# Recognition of adenylylsulfate kinase by a minibinder

The target is adenylylsulfate kinase from Halarchaeum.

Target sequence: MRLLLCGPPGAGKSTLATRLQWRLARRSVGCAVYRSDDYARRTYERLHERARAPRDCIVDATFHRRAWRERFRELADTRLVHVTADRDTCLRRDRARDGIGRAGVEAVYSALEEAPPDADFTLDTEILPVETALDLLDARVREWYDLRPGRAVSPLARRGD

Starting binder: MSRRERLLKALREALEEAFASSSADEILEAMFEYIRDNPDSPEIFPAVEVFQAAVREKRRRER

Folding the sequences together gives this model.
């Protein structure tokens, strides 16, 4: 499984990625974490190359550009989780970390204030304490793992008329 | 609109009616109670998104 974290700097993606990786490791599930902060140039191209490997991974970036979300979606078994908070919270957290600065945070936030239409799940860390957000993310990922083998279409999706 | 879609719409409208008369804090408490009481239900994920959206809307109005 390839889990893409999508959201502005300061929303809590890095914390969720690290803590989810640790929870998966306790269940004997090896999951790499690839971080945009580890690269100075061609960041998404390099992340995409790492994500091509046939291993489970979490990609910790912003994914604010649709073209990159579409490119990563071409990889098998990709899930997109939108992680957000309030604009001012993201600005404060980024500043406290000496992050990308106001202009950068505001540009990403304007693109991701609303969940992308292709997001598979949204977590708002302004509303959810980080431990609750992590519990929900962990539960969502476990559900996705349970549904992987042999599943084409959920039978429950066809119970309308 | 399918029969299933009509039923889901009616349920959402009933929840919106309850949310309209509730504060952000009351909706938030209901969300945490729902999470606690339904830890293994796959319906928890879309429900949490609905609750989060409702809390956001209430807080926006209260500002």
């Amino acid at each position: 499984m390839r889990l893409l974290l999508c959201g502005p700097p300061g929303a809590g993606k890095s914390t969720l990625a690290t803590r989810l990786q640790w929870r998966l490791a306790r269940r004997s599930v090896g999951c790499a974490v690839y971080r945009s902060d580890d690269y100075a140039r061609r960041t998404y191209e390099r992340l995409h190359e790492r994500a091509r490997a046939p291993r489970d991974c979490i990609v910790d970036a912003t994914f604010h550009r649709r073209a990159w979300r579409e490119r990563f979606r071409e990889l098998a078994d990709t899930r997109l989780v939108h992680v957000t908070a309030d604009r001012d919270t993201c600005l404060r957290r980024d500043r406290a970390r000496d992050g990308i600065g106001r202009a950068g945070v505001e540009a990403v936030y304007s693109a991701l204030e609303e969940a992308p239409p292709d997001a598979d799940f949204t977590l708002d860390t302004e509303i959810l304490p980080v431990e609750t957000a992590l519990d929900l993310l962990d539960a969502r990922v476990r559900e996705w793992y349970d549904l992987r083998p042999g599943r084409a279409v959920s039978p429950l999706a066809r119970r309308g008329d | 609109m399918s029969r299933r879609e009509r039923l889901l719409k009616a349920l959402r409208e009933a929840l919106e009616e309850a949310f309209a008369s509730s504060s952000a804090d009351e909706i938030l408490e209901a969300m945490f109670e729902y999470i606690r009481d339904n830890p293994d239900s796959p319906e928890i994920f879309p429900a949490v998104e609905v609750f989060q959206a409702a809390v956001r809307e209430k807080r926006r109005r209260e500002r």

All structures and effects described here come from computation, not experiment.

## The end of helix 3 and the binder's periphery

The first candidate changes binder arginine 56 to serine and arginine 59 to leucine. Arg56 forms a salt bridge with target Asp124, while Arg59 grazes target Glu126 and Ile127. Predicted affinity decreases. Ser56 only brushes the target, Leu59 makes no lasting contact, and binder Gln52 stops packing on target Ile127. Removing positive charge beside an acidic surface may be the cost, though neither substitution is isolated.

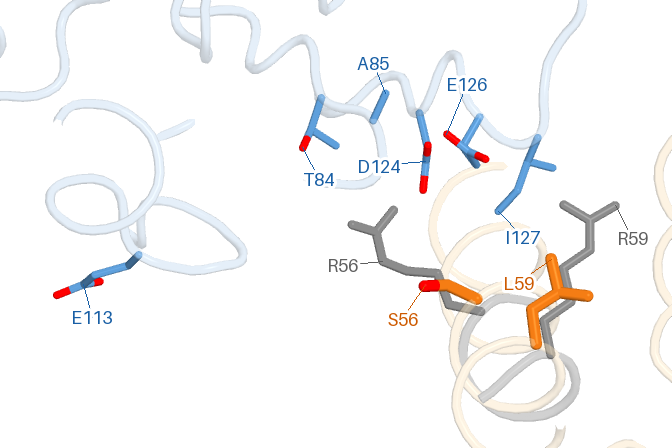
Arginine 56 to serine and arginine 59 to leucine near target Asp124, Glu126 and Ile127, with old side chains gray, new ones orange and target residues blue. The close-ups each come from a single predicted structure, whose polar contacts are dashed; some don't hold up in repeat predictions, and the text doesn't count them.

The starting binder, still the reference, next takes leucine 8 to lysine and proline 46 to serine, both out of steady contact with the target. Predicted affinity increases, and this candidate becomes the reference. Neither new residue engages the target, but binder Arg4 gains a hydrogen bond to the backbone of target Asp120. Replacing a proline may let helix 3 form more regularly.

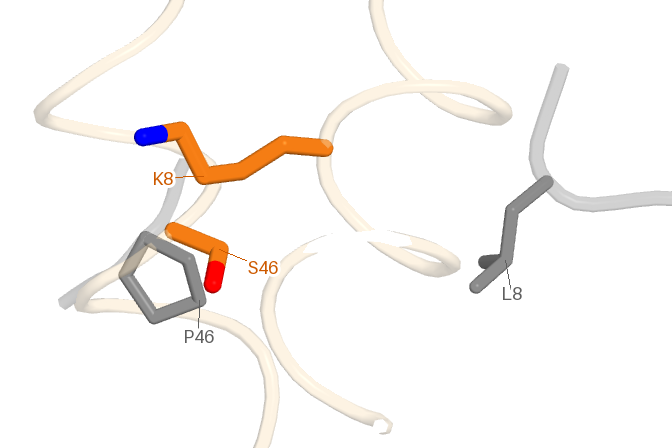
Leucine 8 to lysine and proline 46 to serine, with the old binder overlaid on the new pose.

Alanine 30 to glycine and alanine 54 to leucine also involve binder residues with no lasting target contact. The result is an increase in predicted affinity, and both substitutions join the reference. The new residues stay clear of the target, so contacts do not explain the gain.

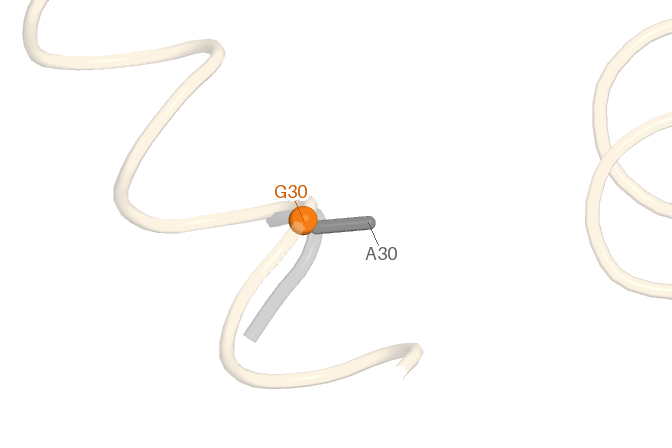
Alanine 30 to glycine, with no target residue nearby.

## The hydrophobic center and its rim

The next candidate changes binder isoleucine 44 to tyrosine and arginine 59 to serine. Ile44 lightly touches target Leu136, and Arg59 skims target Glu126 and Ile127. Predicted affinity decreases sharply. Neither replacement holds a contact, and the binder shifts: Met31 leaves target Leu128, while Phe32 trades target Pro129 for Asp135. Tyrosine's hydroxyl may suit this nonpolar site poorly, but the loss of Arg59 could also contribute.

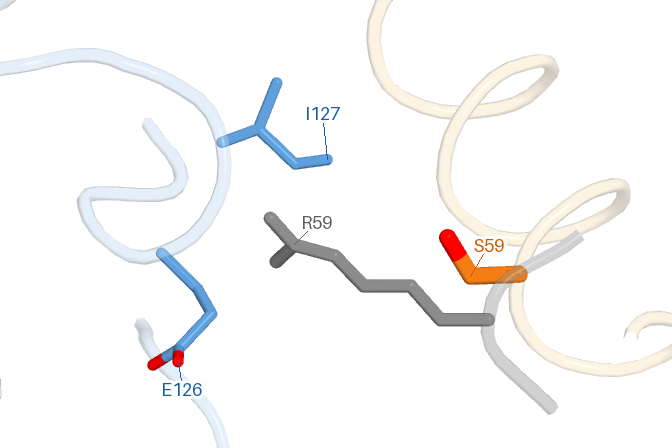
Arginine 59 to serine beside target Glu126 and Ile127.

Binder arginine 4 to methionine is paired with phenylalanine 32 to arginine. Arg4 hydrogen-bonds to the backbone of target Ala119 and Asp120 and packs against the latter; Phe32 rests on target Pro129 and Thr132. Predicted affinity decreases, and both positions lose their contacts. Methionine cannot donate arginine's hydrogen bonds, and a charged chain is probably a poor replacement for a ring lying on proline.

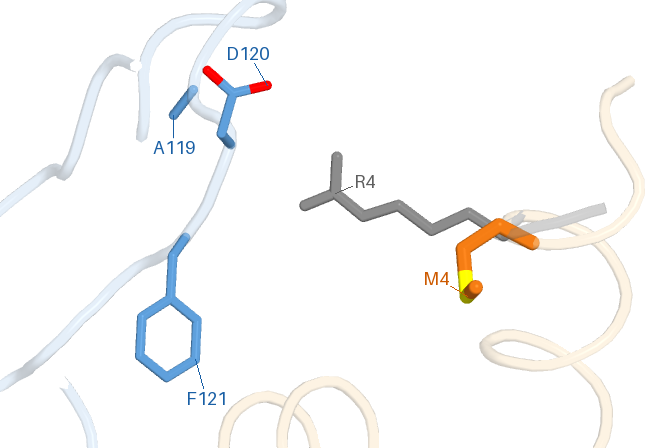
Arginine 4 to methionine near target Ala119, Asp120 and Phe121.

Leucine 28 to arginine and isoleucine 44 to phenylalanine alter binder residues that just reach target Ile127 and Leu136, respectively. Here predicted affinity increases, making this the reference. Arg28 packs on Ile127 and hydrogen-bonds to its backbone, while Phe44 packs on Leu136. Binder Gln52 and Arg56 give up packing on Ile127, but Arg60 gains salt bridges to target Glu113 and Glu114, and Arg63 to target Asp86. Longer side chains plausibly turn glancing contacts into firm ones, although their separate shares are unknown.

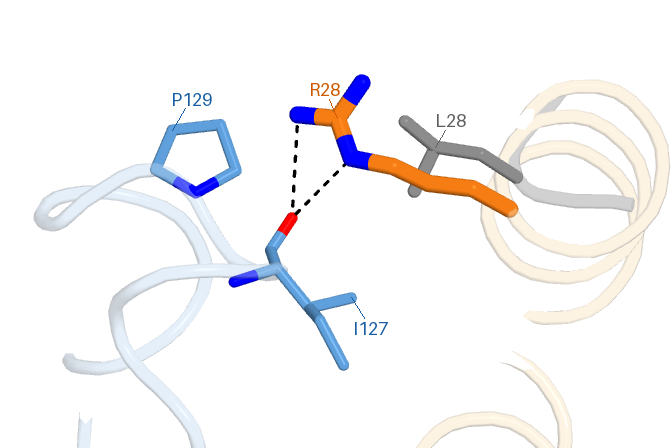
Leucine 28 to arginine beside target Ile127 and Pro129.

## The target strand and the neighboring loop

Binder arginine 4 to asparagine comes with glutamate 49 to aspartate. Arg4 contacts target Ala119 and Asp120; Glu49 packs on target Phe121 and hydrogen-bonds to the backbone of Thr122. A decrease in predicted affinity follows. Asp49 keeps those interactions, but Asn4 loses contact, binder Val48 moves from target Leu136 to Phe121, and the Arg60 salt bridges disappear. Both replacements are shorter, so reach may matter at either site.

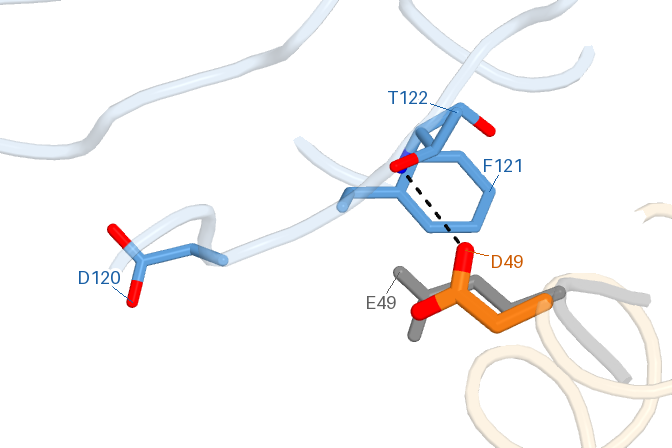
Glutamate 49 to aspartate near target Asp120, Phe121 and Thr122.

Serine 2 to threonine and glutamate 13 to alanine change binder positions that make no steady target contact. Predicted affinity is essentially unchanged, and the reference stays. The replacements also lie off the interface, which probably explains the indifference.

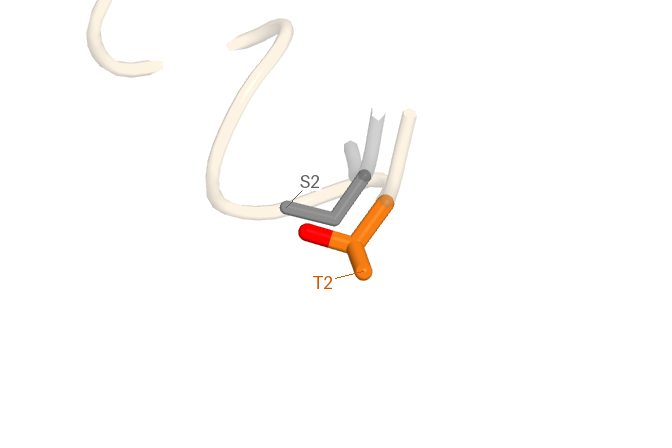
Serine 2 to threonine, with no target residue in range.

Another candidate changes binder methionine 31 to leucine and aspartate 37 to glutamate. Met31 packs on target Leu128, whereas Asp37 has no lasting partner. Predicted affinity decreases greatly. Neither new residue holds the target, the pose shifts, and binder Arg4 and Arg28 lose their backbone hydrogen bonds. Branched leucine may be unable to reach where the longer, flexible methionine does.

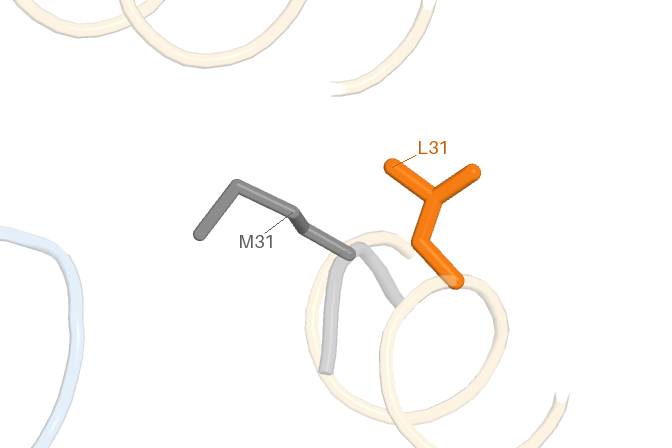
Methionine 31 to leucine, with the old binder superimposed on the new pose.

In binder helix 1, leucine 11 to isoleucine and alanine 18 to glutamate affect residues outside the interface. Predicted affinity holds about level, and neither substitution is kept. The new side chains find no target partner either.

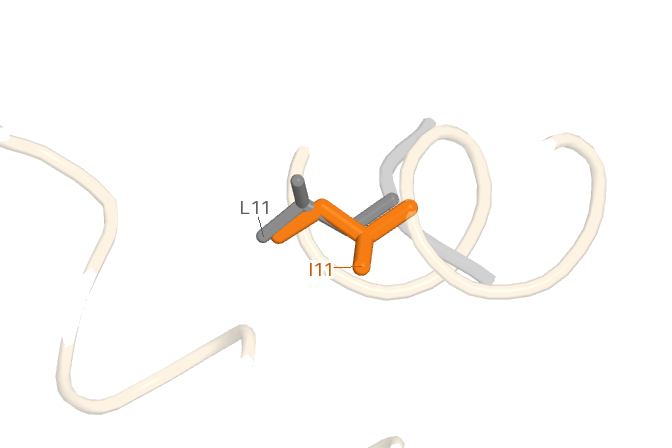
Leucine 11 to isoleucine, out of range of the target.

Binder methionine 31 to leucine returns, now with alanine 53 to glutamate. Of the old residues, only Met31 contacts the target, at Leu128. The decrease in predicted affinity is large. Neither replacement makes steady contact, and binder Arg4 and Arg28 again lose their hydrogen bonds, while Phe32 settles on target Thr132 and Leu136. The same result with a different companion implicates the loss of methionine, even though leucine is also hydrophobic.

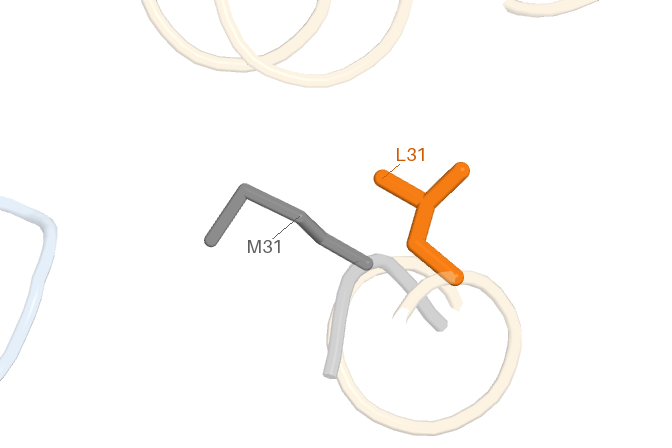
Methionine 31 to leucine, with the earlier binder laid over the new pose.

Arginine 3 to proline and serine 21 to glutamate replace binder residues that do not engage the target. Predicted affinity scarcely moves, so the reference stands. Neither gains a contact, and proline is probably tolerated because it sits at the start of helix 1.

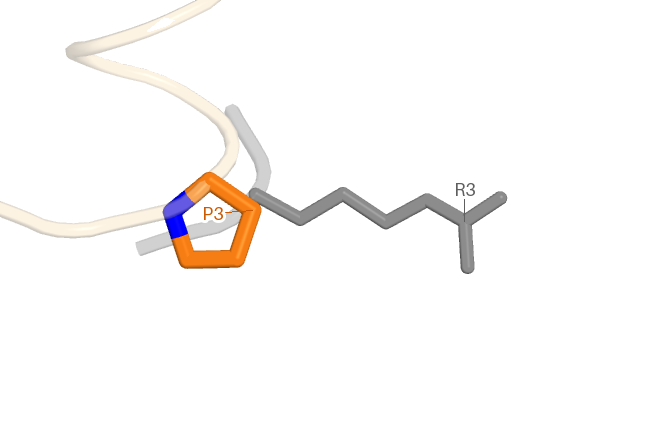
Arginine 3 to proline, with no target residue close by.

## Helices 2 and 3 across the contact face

Binder glutamate 49 to tyrosine is combined with valine 55 to tyrosine. Glu49 contacts target Phe121 and Thr122, and Val55 packs on target Ile127. Predicted affinity decreases steeply. Tyr55 still packs on Ile127, but Tyr49 loses contact and the binder shifts, taking its Gln52 off target Leu128. The missing backbone hydrogen bond, the added bulk, or both may be responsible.

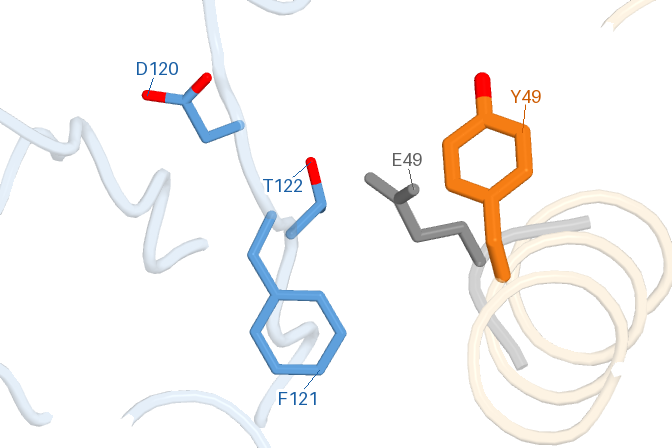
Glutamate 49 to tyrosine beside target Asp120, Phe121 and Thr122.

The following candidate changes binder phenylalanine 45 to tyrosine and arginine 56 to lysine. Phe45 packs among target Phe121, Ala139, Arg140 and Glu143, while Arg56 pairs with target Asp124. Predicted affinity stays about the same, and the reference is retained. Tyr45 preserves the packing and adds hydrogen bonds to the backbone of Ala139 and Arg140, whereas Lys56 loses the salt bridge. The effects may cancel, or both may be small.

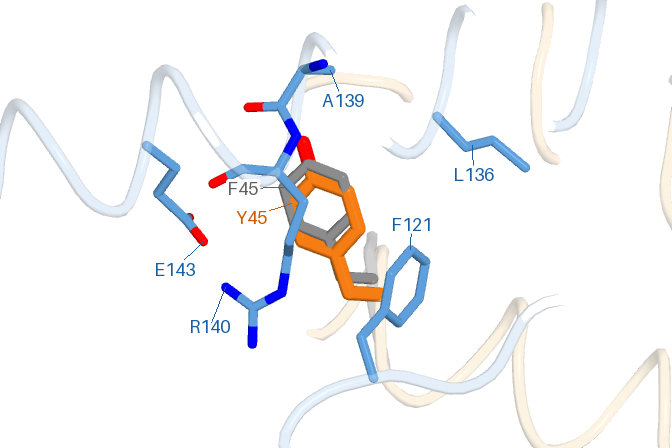
Phenylalanine 45 to tyrosine among target Phe121, Leu136, Ala139, Arg140 and Glu143.

Binder arginine 28 to histidine accompanies arginine 59 to lysine. Arg28 packs on and hydrogen-bonds to target Ile127; Arg59 brushes target Glu126 and Ile127. Predicted affinity decreases. His28 keeps both kinds of interaction and Lys59 remains marginal, but binder Arg63 loses its salt bridge to target Asp86. Contacts explain this only partly, and Arg59 may matter more than its light touch suggests.

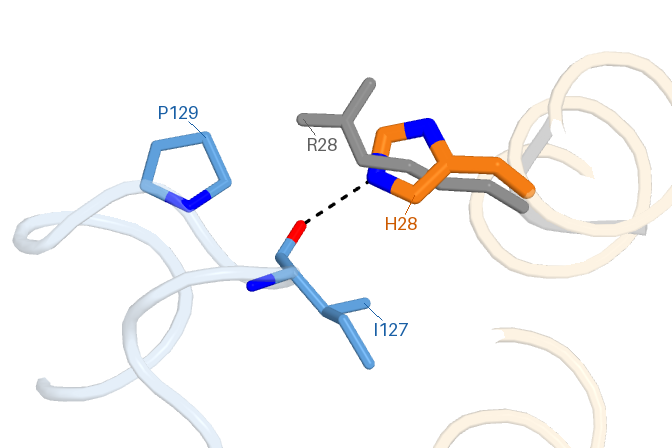
Arginine 28 to histidine near target Ile127 and Pro129.

Next come binder phenylalanine 32 to histidine and glutamate 49 to leucine. Phe32 lies on target Pro129, and Glu49 on target Phe121, with a hydrogen bond to Thr122. A large decrease in predicted affinity results. Both replacements still pack, but Leu49 cannot make the hydrogen bond, and those from binder Arg4 and Arg28 also vanish. Losing the carboxylate is a likely cause, possibly compounded by histidine's more polar ring.

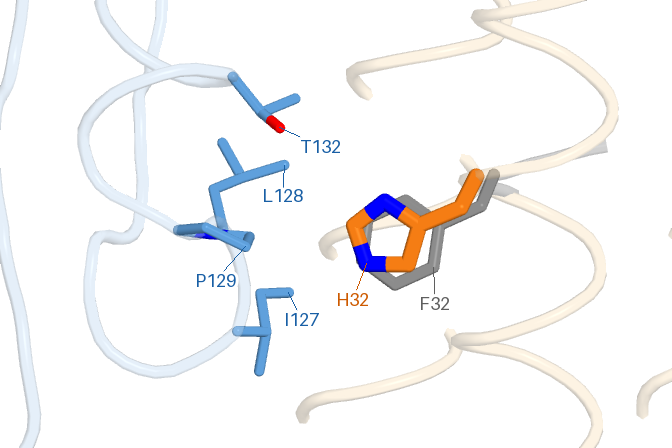
Phenylalanine 32 to histidine near target Ile127, Leu128, Pro129 and Thr132.

Binder phenylalanine 45 to tyrosine is now paired with glutamate 49 to glycine. Both old residues pack on target Phe121; Phe45 also reaches target Ala139, Arg140 and Glu143, and Glu49 bonds to Thr122. Predicted affinity decreases markedly. Tyr45 again hydrogen-bonds to Ala139 and Arg140, but Gly49 loses contact. Since Tyr45 was tolerated earlier, glycine is the probable cause, removing the carboxylate and perhaps loosening the helix.

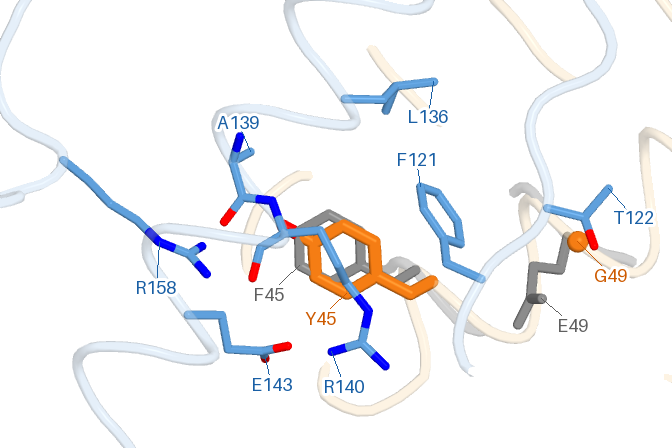
Phenylalanine 45 to tyrosine and glutamate 49 to glycine near target Phe121, Thr122, Ala139 and Arg140.

Binder arginine 28 to tyrosine and arginine 56 to alanine replace the residues bonded to target Ile127 and Asp124, respectively. Predicted affinity shows no real change, and neither is adopted. Tyr28 packs without the hydrogen bond, Ala56 only grazes the target, and binder Arg60 loses its salt bridges. These polar links appear dispensable here, perhaps offset by new packing of binder Phe32 on target Thr132 and Glu49 on Thr122.

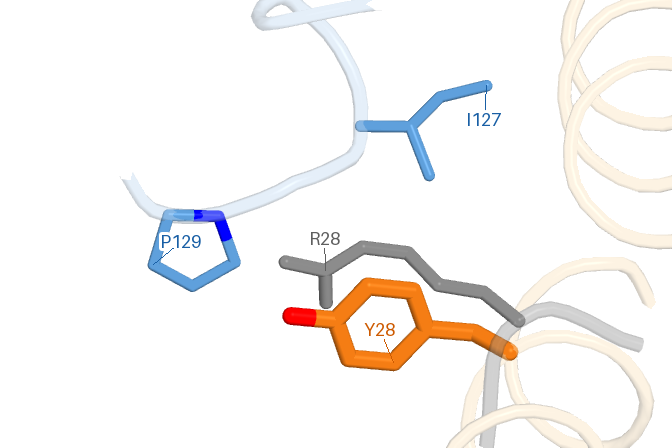
Arginine 28 to tyrosine beside target Ile127 and Pro129.

## What the target surface asks for

The best design is the reference carrying Lys8, Arg28, Gly30, Phe44, Ser46 and Leu54. Its interface is confidently modelled, and its predicted affinity is far above that of the starting binder.

Final binder: MSRRERLKKALREALEEAFASSSADEIREGMFEYIRDNPDSPEFFSAVEVFQALVREKRRRER

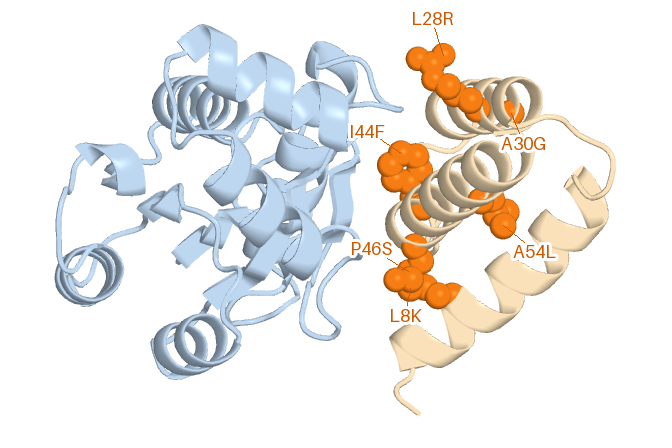
The final complex, with the target pale blue, the binder pale orange and side chains that differ from the start as orange spheres.

The predictions favor a hydrophobic center: binder Met31 on target Leu128, Phe32 on Pro129, Val55 on Ile127, and Ile35, Phe44 and Val48 on Leu136. Binder position 45 suits phenylalanine or tyrosine against target Phe121, and position 28 a large side chain, arginine or tyrosine, against target Ile127.

Beside this center, they favor hydrogen bonds to the target backbone, from binder Glu49 to Thr122, Gln52 to Thr122 and Asp124, and Arg4 to Ala119. Binder arginines at 56, 60 and 63 complement the acidic rim, though the salt bridges of Arg56 and Arg60 appear expendable.

The predictions argue most strongly against leucine at binder position 31 and against removing the carboxylate at 49. Replacing Arg4, Phe32 or Arg59, or placing tyrosine at 44, also accompanies lower predicted affinity, though always alongside another substitution.